# Tuning a minibinder against a Fic protein

The target was the cell filamentation protein Fic from Bacillota.

Target sequence: MENKFNLTREQNIFVAKRNIVDYIWKSANLEGIGVTYPETQAIYDGGIVNGLTVDSIIAINNLKYAWQFILENEGIDYDFKALCHLHKLTCDKLVLDNNLGKLRTTPVNIGGTNWKPMFPIESQIKEELDEILNQKDKTKTEIAIEIMLWIMRRQMFIDGNKRVAMLFANKIMIDNGCGIITIAQENQPMFYEKLIKYYETGDNKDLKEWLYETSIDGINLNDN

Starting minibinder: NLTDEEFDKFEESIEKALERLKKKRERSGDKEENERIEKELRNLRDFLEFMQKERRKWRKRRQ

Co-folded model of the target and the binder:
Amino acid sequence: MENKFNLTREQNIFVAKRNIVDYIWKSANLEGIGVTYPETQAIYDGGIVNGLTVDSIIAINNLKYAWQFILENEGIDYDFKALCHLHKLTCDKLVLDNNLGKLRTTPVNIGGTNWKPMFPIESQIKEELDEILNQKDKTKTEIAIEIMLWIMRRQMFIDGNKRVAMLFANKIMIDNGCGIITIAQENQPMFYEKLIKYYETGDNKDLKEWLYETSIDGINLNDN
Amino acid sequence: NLTDEEFDKFEESIEKALERLKKKRERSGDKEENERIEKELRNLRDFLEFMQKERRKWRKRRQ
């Protein structure tokens, strides 16, 4: 699985800045927030929209701040502390304070399946994360997709696991000039179908390859 | 934040990619390939315009 894009970090930041409202809009829709692009733009710009819940508006503003964090902070390690920090940013005011940036202590249910995630144990999560990150024979694009899917399946937080997964993976993508992982609305039903299959089997191959083909945004400066 | 030199190099890279795509379009006879090339040309032109707009904003803040 080759890198689709070969940008500098700074070039990738420009790609993200140009499309940041679109990425937030798509991420919000993936979470089931029925926001339009103009409404997302208005919230991003600090405006107020009618017809949305308070939690929806908070979620979009939290995504704005989390994106600003990953764009502005080059020197952050890809570790458990970074996962917890992204959770604090994305879920602020949406979960109880004693759950912010902390592993869940209760079971979770996954809609559309009877599959149950493993209970999160910090030492196991740290080992699993390091294993994926330290793969020598894979590109940063492939590693980022694998980490995103691993975070989603691991369900280590009470809520916000998909948001943390995408932000963490996109930090890796941006830092390495690989583009941006984003799931277009027309692809979201198929994503969920493949995600449930991945959850039930533990096999990420079909979903990883499909995301690689459909869900990486960027600019091509090379002759490929 | 990019320096003026870094902006120049980035703009040059985009312009070279545009030129390569225009030459590829001239040689292409396939309808689907031409549509992909046209889409990519539009994306790069829009991106170049965005980058130039951001560069002008940055220069104004320095003044």

All structures and outcomes here were predicted by computer, and none was measured in an experiment.

## Design 1: I14V

The I14V form was predicted to bind the target better than the starting design. In the binder's first helix, Ile14 only grazed the target's Leu221, and the smaller valine did the same, while binder Phe10 lost its contact with target Ile219. These contacts did not explain the gain. I14V was kept, making this design the current lead.

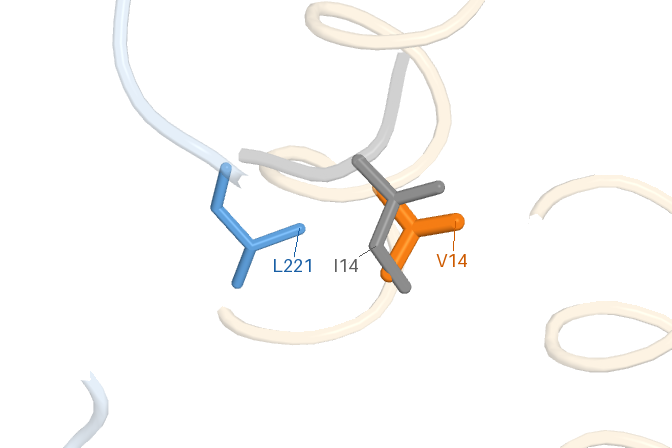
I14V beside target Leu221, with the old side chain in gray, the new one in orange and the target in blue. Each close-up shows one of several predicted models, with close polar atoms joined by dashes; the discussion ignores those that don't recur across predictions.

## Design 2: M51L

Next came M51L, which improved predicted binding. Both methionine and leucine at this second-helix position rested against the target's Phe14. Leucine is similarly hydrophobic but less flexible, so it may have offered the ring a steadier surface. The replacement joined I14V in the current lead.

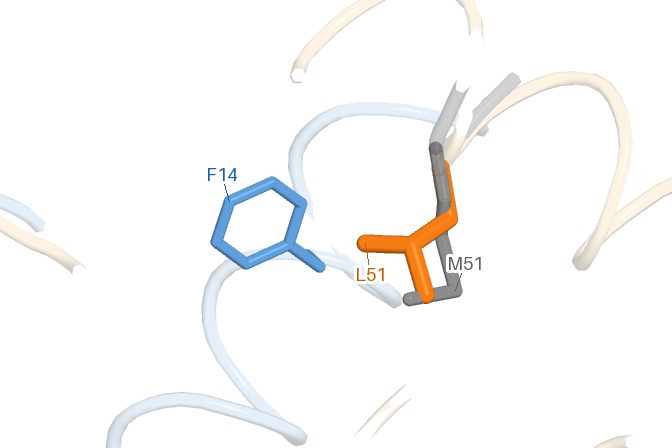
M51L next to target Phe14.

## Design 3: R20H/L51F

Here is what R20H/L51F did to the binder: it lowered the computed affinity. Arg20, in the first helix, had hydrogen-bonded to the backbone of target Leu221, lain against Asn222 and Asp223, and formed a salt bridge with the latter. Histidine, shorter and mostly uncharged, merely brushed Asn222. Binder Phe51 still met target Phe14, so the lost arginine contacts seemed the likelier cause, though neither replacement was tested alone.

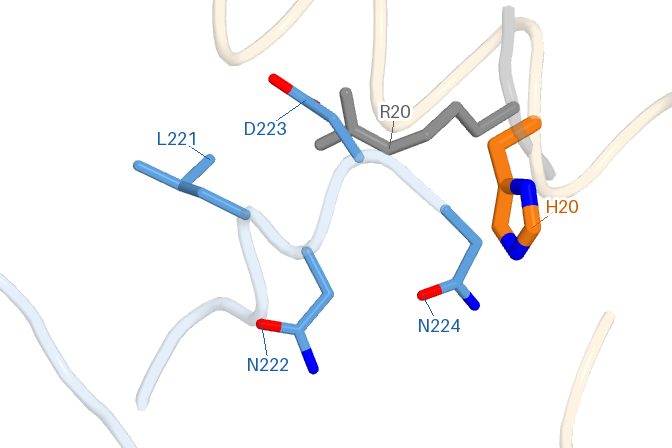
R20H with the target stretch from Leu221 to Asn224.

## Design 4: V14W/R20H

The outcome of V14W/R20H was a large loss of predicted binding. In the current lead, binder Val14 sat against target Leu221, and Arg20 held the same loop from Leu221 to Asp223. The variant could not be placed reliably on the target, leaving its contacts unknown. A bulky tryptophan may have crowded the loop just as histidine gave up arginine's reach and charge.

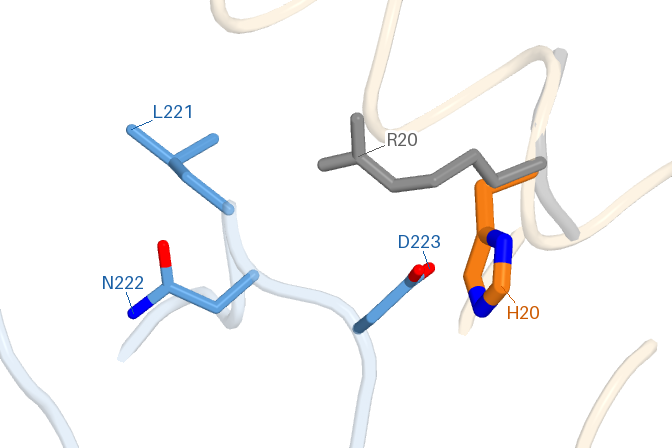
R20H near target Leu221, Asn222 and Asp223, with the variant overlaid on the earlier design's pose.

## Design 5: D46W

Against the target, the D46W form was predicted to perform worse than the current lead. Asp46, in the binder's second helix, hardly reached target Arg18, whereas tryptophan lay against it. The added contact brought no benefit, perhaps because a negative charge near that arginine was worth more than an aromatic surface.

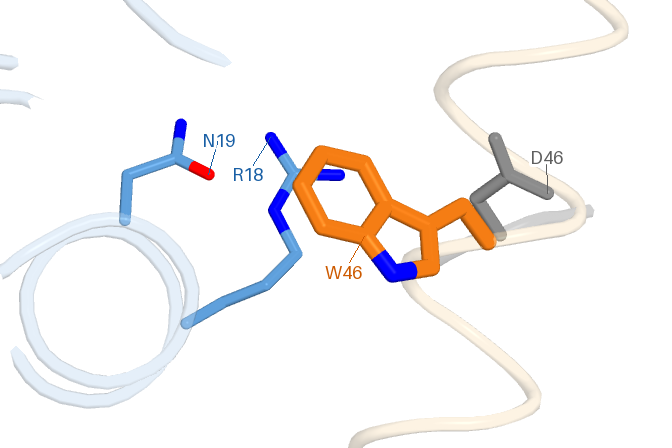
D46W alongside target Arg18 and Asn19.

## Design 6: L44V/E54D

Consider L44V/E54D, which made modelled binding far worse. Both replacements shortened side chains in the binder's second helix. Leu44 had nestled against target Ile219, which valine scarcely reached, while Asp54 kept the contact Glu54 had made with target Phe14. Looser hydrophobic packing at Ile219 was a plausible cause, but the two effects could not be separated.

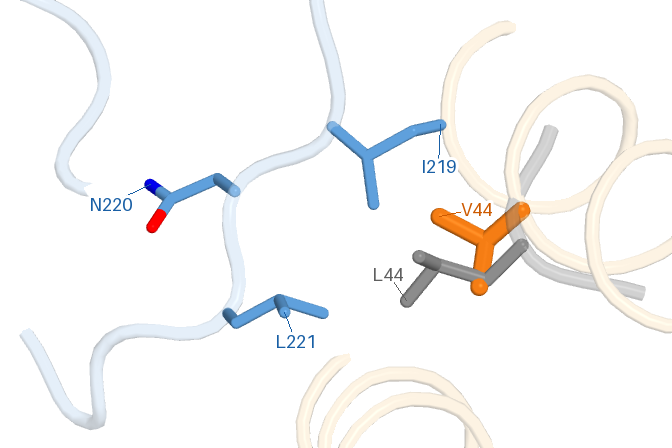
L44V with target Ile219, Asn220 and Leu221.

## Design 7: F47I

What F47I did was lower the expected affinity. From the binder's second helix, Phe47 spanned the target's helical residues Phe14, Val15 and Arg18 and its loop residue Ile219. Isoleucine kept all but Phe14. Binder Asn43 also lost a hydrogen bond to target Arg18, although binder Asp46 now leaned on that arginine. The broad ring probably filled this junction better than a smaller, branched side chain could.

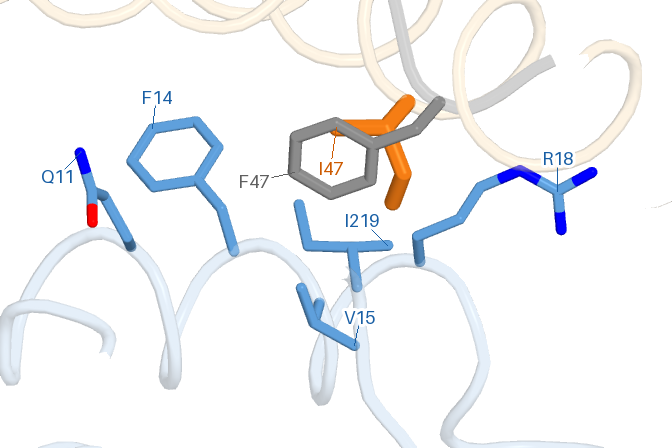
F47I among target Gln11, Phe14, Val15, Arg18 and Ile219.

## Design 8: F50Y/L51K

The result of F50Y/L51K was a steep drop in predicted binding. Binder Phe50 had contacted target Phe14, Lys17 and Arg18, with its neighbour Leu51 also covering Phe14. No trustworthy arrangement of the new complex emerged. Adding a hydroxyl and a positive charge may have spoiled the greasy surface around Phe14, though the blame could not be assigned to either replacement.

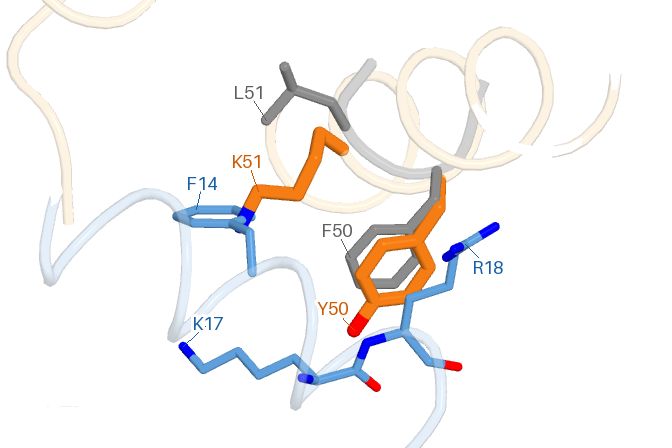
F50Y/L51K superimposed on the earlier design's pose, near target Phe14, Lys17 and Arg18.

## Design 9: E54K

The E54K form fared worse than the current lead in the prediction. Lysine touched target Phe14 as glutamate had, but at the other end of the interface, binder Arg20 lost its salt bridge to target Asp223. Reversing the charge may have been unfavorable beside a target helix carrying Lys17 and Arg18. The local contacts did not account for the distant change.

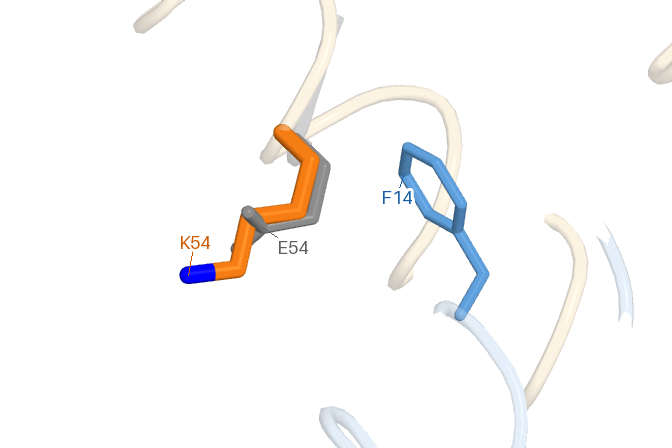
E54K beside target Phe14.

## Design 10: F47Y/F50Y

Take F47Y/F50Y, which sharply worsened computed binding. Binder Tyr47 gained a hydrogen bond to target Asn19 but let go of Phe14, and binder Tyr50 no longer reached target Lys17. Elsewhere, binder Phe10 picked up target Ile219, binder Phe7 came off target Phe14, and binder Asn43 lost a hydrogen bond to target Arg18. Accommodating the hydroxyls may have shifted the packing at a cost the new contacts could not repay.

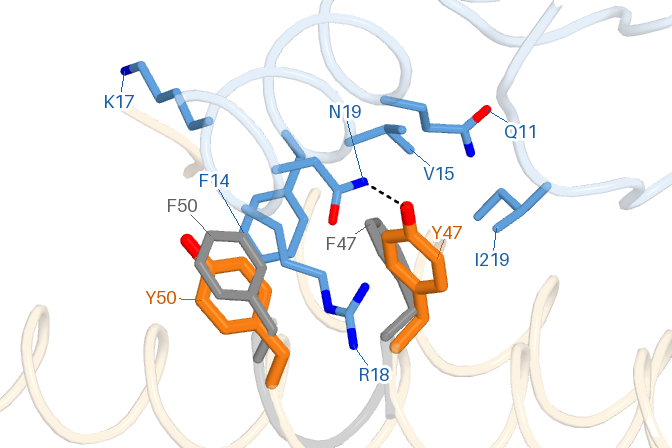
F47Y/F50Y with target residues including Phe14, Lys17, Arg18, Asn19 and Ile219.

## Design 11: D46Y

Here is how D46Y affected the binder: it reduced predicted affinity. Tyrosine, like the aspartate before it, only skimmed target Arg18, so the contacts offered little explanation. Both aromatic replacements at binder position 46 had now lost ground, consistent with a useful attraction between the aspartate and that arginine.

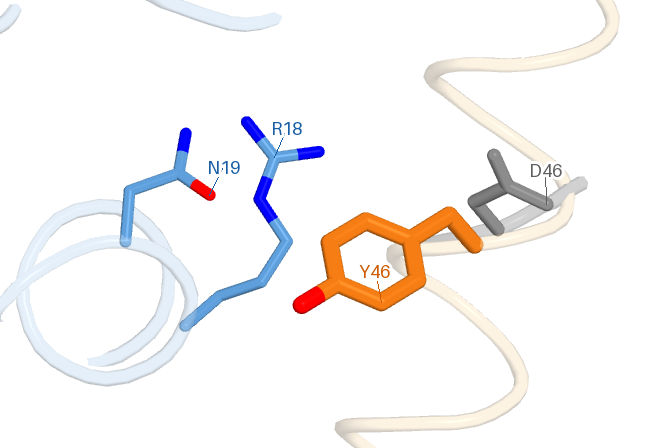
D46Y near target Arg18 and Asn19.

## Design 12: R20I

The outcome of R20I was a loss of modelled binding. Isoleucine still touched target Asp223, but the salt bridge, the contact with target Asn222 and the hydrogen bond to the Leu221 backbone all disappeared. This replacement isolated binder position 20, and suggested that the target loop suited arginine's long, charged, hydrogen-bonding side chain.

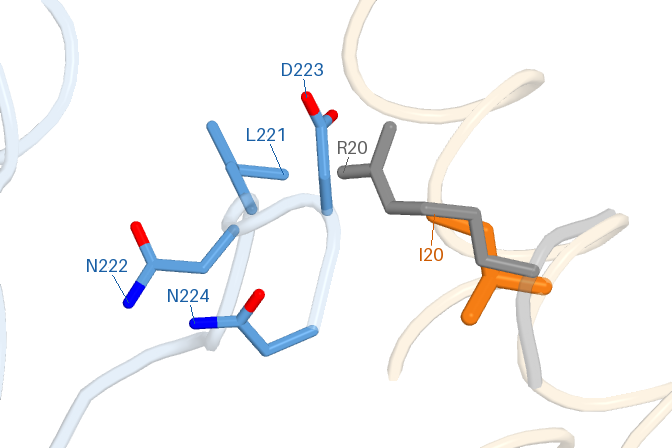
R20I with target Leu221, Asn222, Asp223 and Asn224.

## Design 13: L2I

The L2I form was predicted to perform on a par with the current lead. Leu2, in the binder's opening loop, lay against target Glu10 and Phe14, while isoleucine retained only Phe14. The Glu10 contact apparently mattered little, and with no gain from the replacement, leucine stayed.

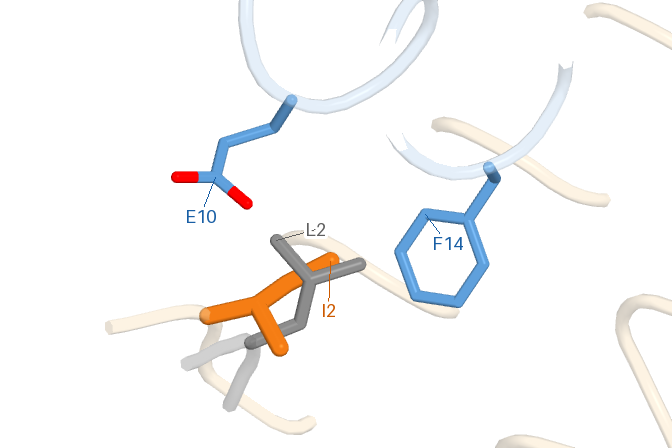
L2I next to target Glu10 and Phe14.

## Design 14: N1Y

Then came N1Y, which left expected binding about where it was. The binder's Asn1 made only glancing contact with target Glu10, and tyrosine found no lasting partner. A ring at this probably mobile chain end seemed to add nothing, and it was not kept.

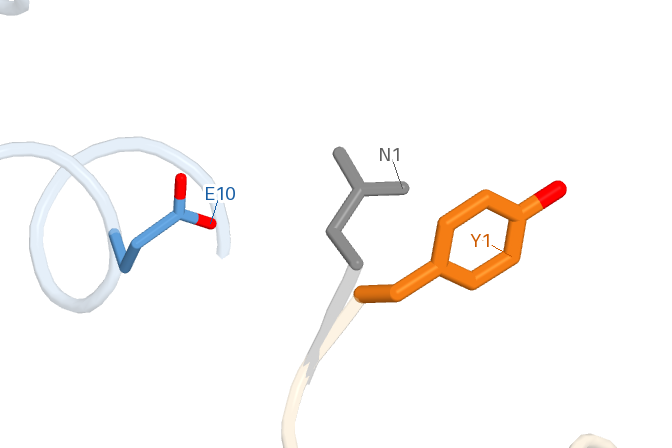
N1Y near target Glu10.

## Design 15: N1G/N43K

Here is what N1G/N43K did: it raised the predicted affinity. In the binder's second helix, Asn43 had hydrogen-bonded to target Arg18 and to the backbone of Gly218. Lysine gave up the Arg18 bonds, kept the one to Gly218 and added a salt bridge to target Asp217. At the binder's tip, Gly1 made no stable contact where Asn1 had grazed target Glu10. The new charge pair was the likelier source of the gain, although neither replacement was tried alone. Both entered the current lead.

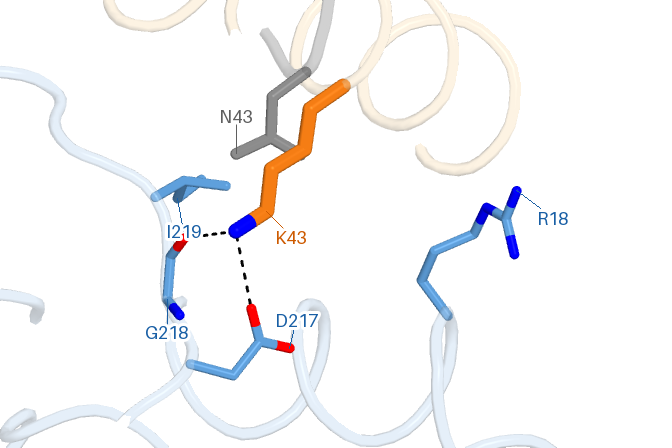
N43K with target Arg18, Asp217, Gly218 and Ile219.

## Design 16: F10Q/L51E

The result of F10Q/L51E was a severe loss of computed binding. Phe10, in the binder's first helix, had pressed against target Gln11, Phe14 and Leu221, while binder Leu51 met Phe14 from the second helix. The variant's position on the target was too uncertain to read contacts from. Together, the polar replacements probably stripped away hydrophobic cover around target Phe14.

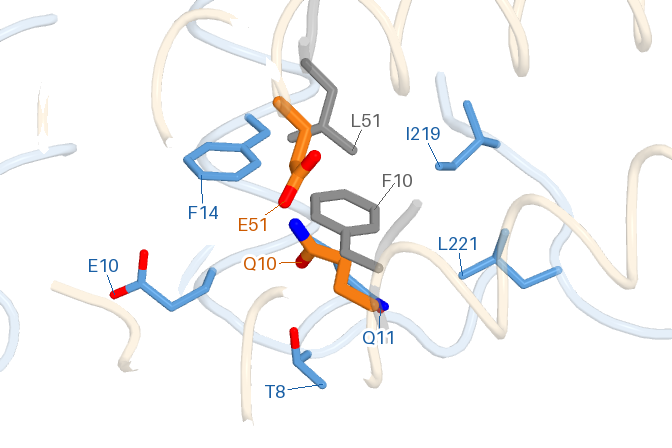
F10Q/L51E with target residues including Gln11, Phe14, Ile219 and Leu221.

## Design 17: E11I

Against the target, the E11I form roughly matched the current lead in predicted binding. Neither glutamate nor isoleucine at this first-helix position engaged the target consistently, which likely explained why so different a side chain was tolerated. The binder kept Glu11.

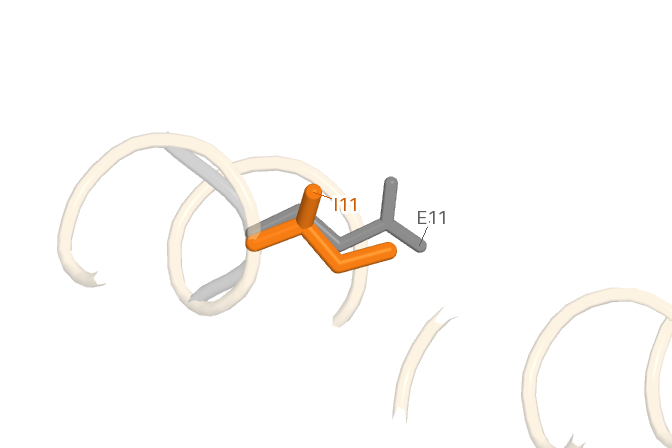
E11I, with no target residue near enough to be shown.

## Design 18: K24R

Consider K24R, which made no real difference to modelled binding. The replacement preserved a positive charge in the binder's first helix, and neither side chain held a persistent contact with the target. The current lead was unchanged.

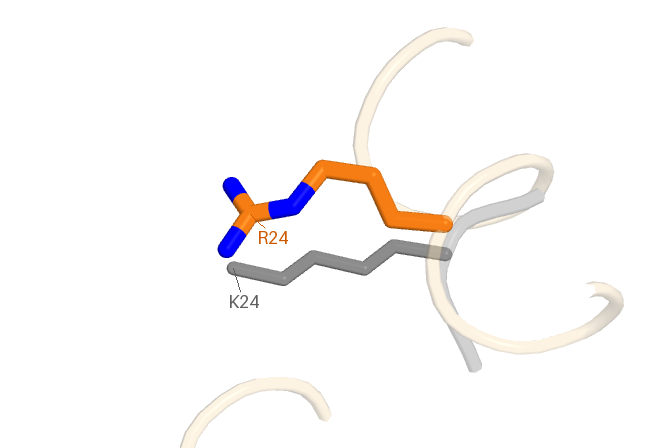
K24R, with no target residue within drawing range.

## The best design

The best design carried N1G/I14V/N43K/M51L. It was predicted to bind far better than the starting minibinder, and its interface was modelled with confidence.

Final sequence: GLTDEEFDKFEESVEKALERLKKKRERSGDKEENERIEKELRKLRDFLEFLQKERRKWRKRRQ

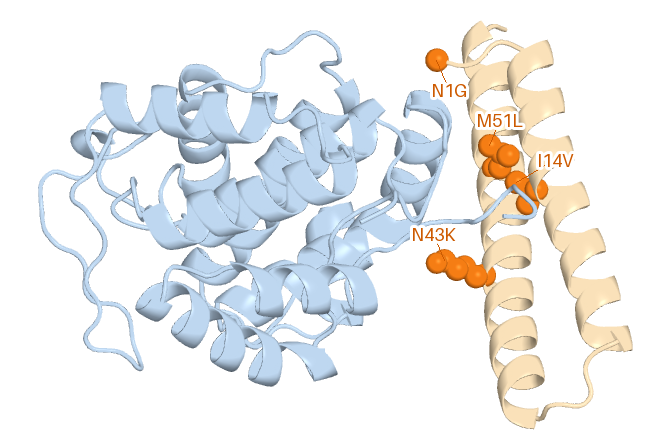
The whole final complex, with the target in pale blue, the binder in pale orange and the side chains that differ from the start as orange spheres.

## What this target wants from a binder

The predictions favored a largely hydrophobic cradle around target Phe14, formed by binder Leu2, Phe7, Phe10, Phe47, Phe50 and Leu51, with Glu54 also touching the ring. Leucine did better than methionine at position 51, phenylalanine better than isoleucine at 47, and glutamate better than lysine at 54.

Along the target loop from Asp217 to Asp223, they favored nonpolar packing flanked by long, positive side chains. Binder Leu44 and Phe47 met target Ile219, while binder Phe10 and the small Val14 and Ala17 met target Leu221. At one end, binder Lys43 paired with target Asp217 and bonded to the Gly218 backbone. At the other, binder Arg20 bonded to the target's Leu221 backbone and rested on Asp223, though their earlier salt bridge was absent from the final model.

The predictions argued against replacing binder Arg20 or putting an aromatic ring in place of Asp46. The largest predicted losses came from paired replacements, which made the cradle more polar, shortened Leu44 and Glu54 together, or combined tryptophan at 14 with histidine at 20. Binder positions 1, 2, 11 and 24 tolerated the replacements tried there.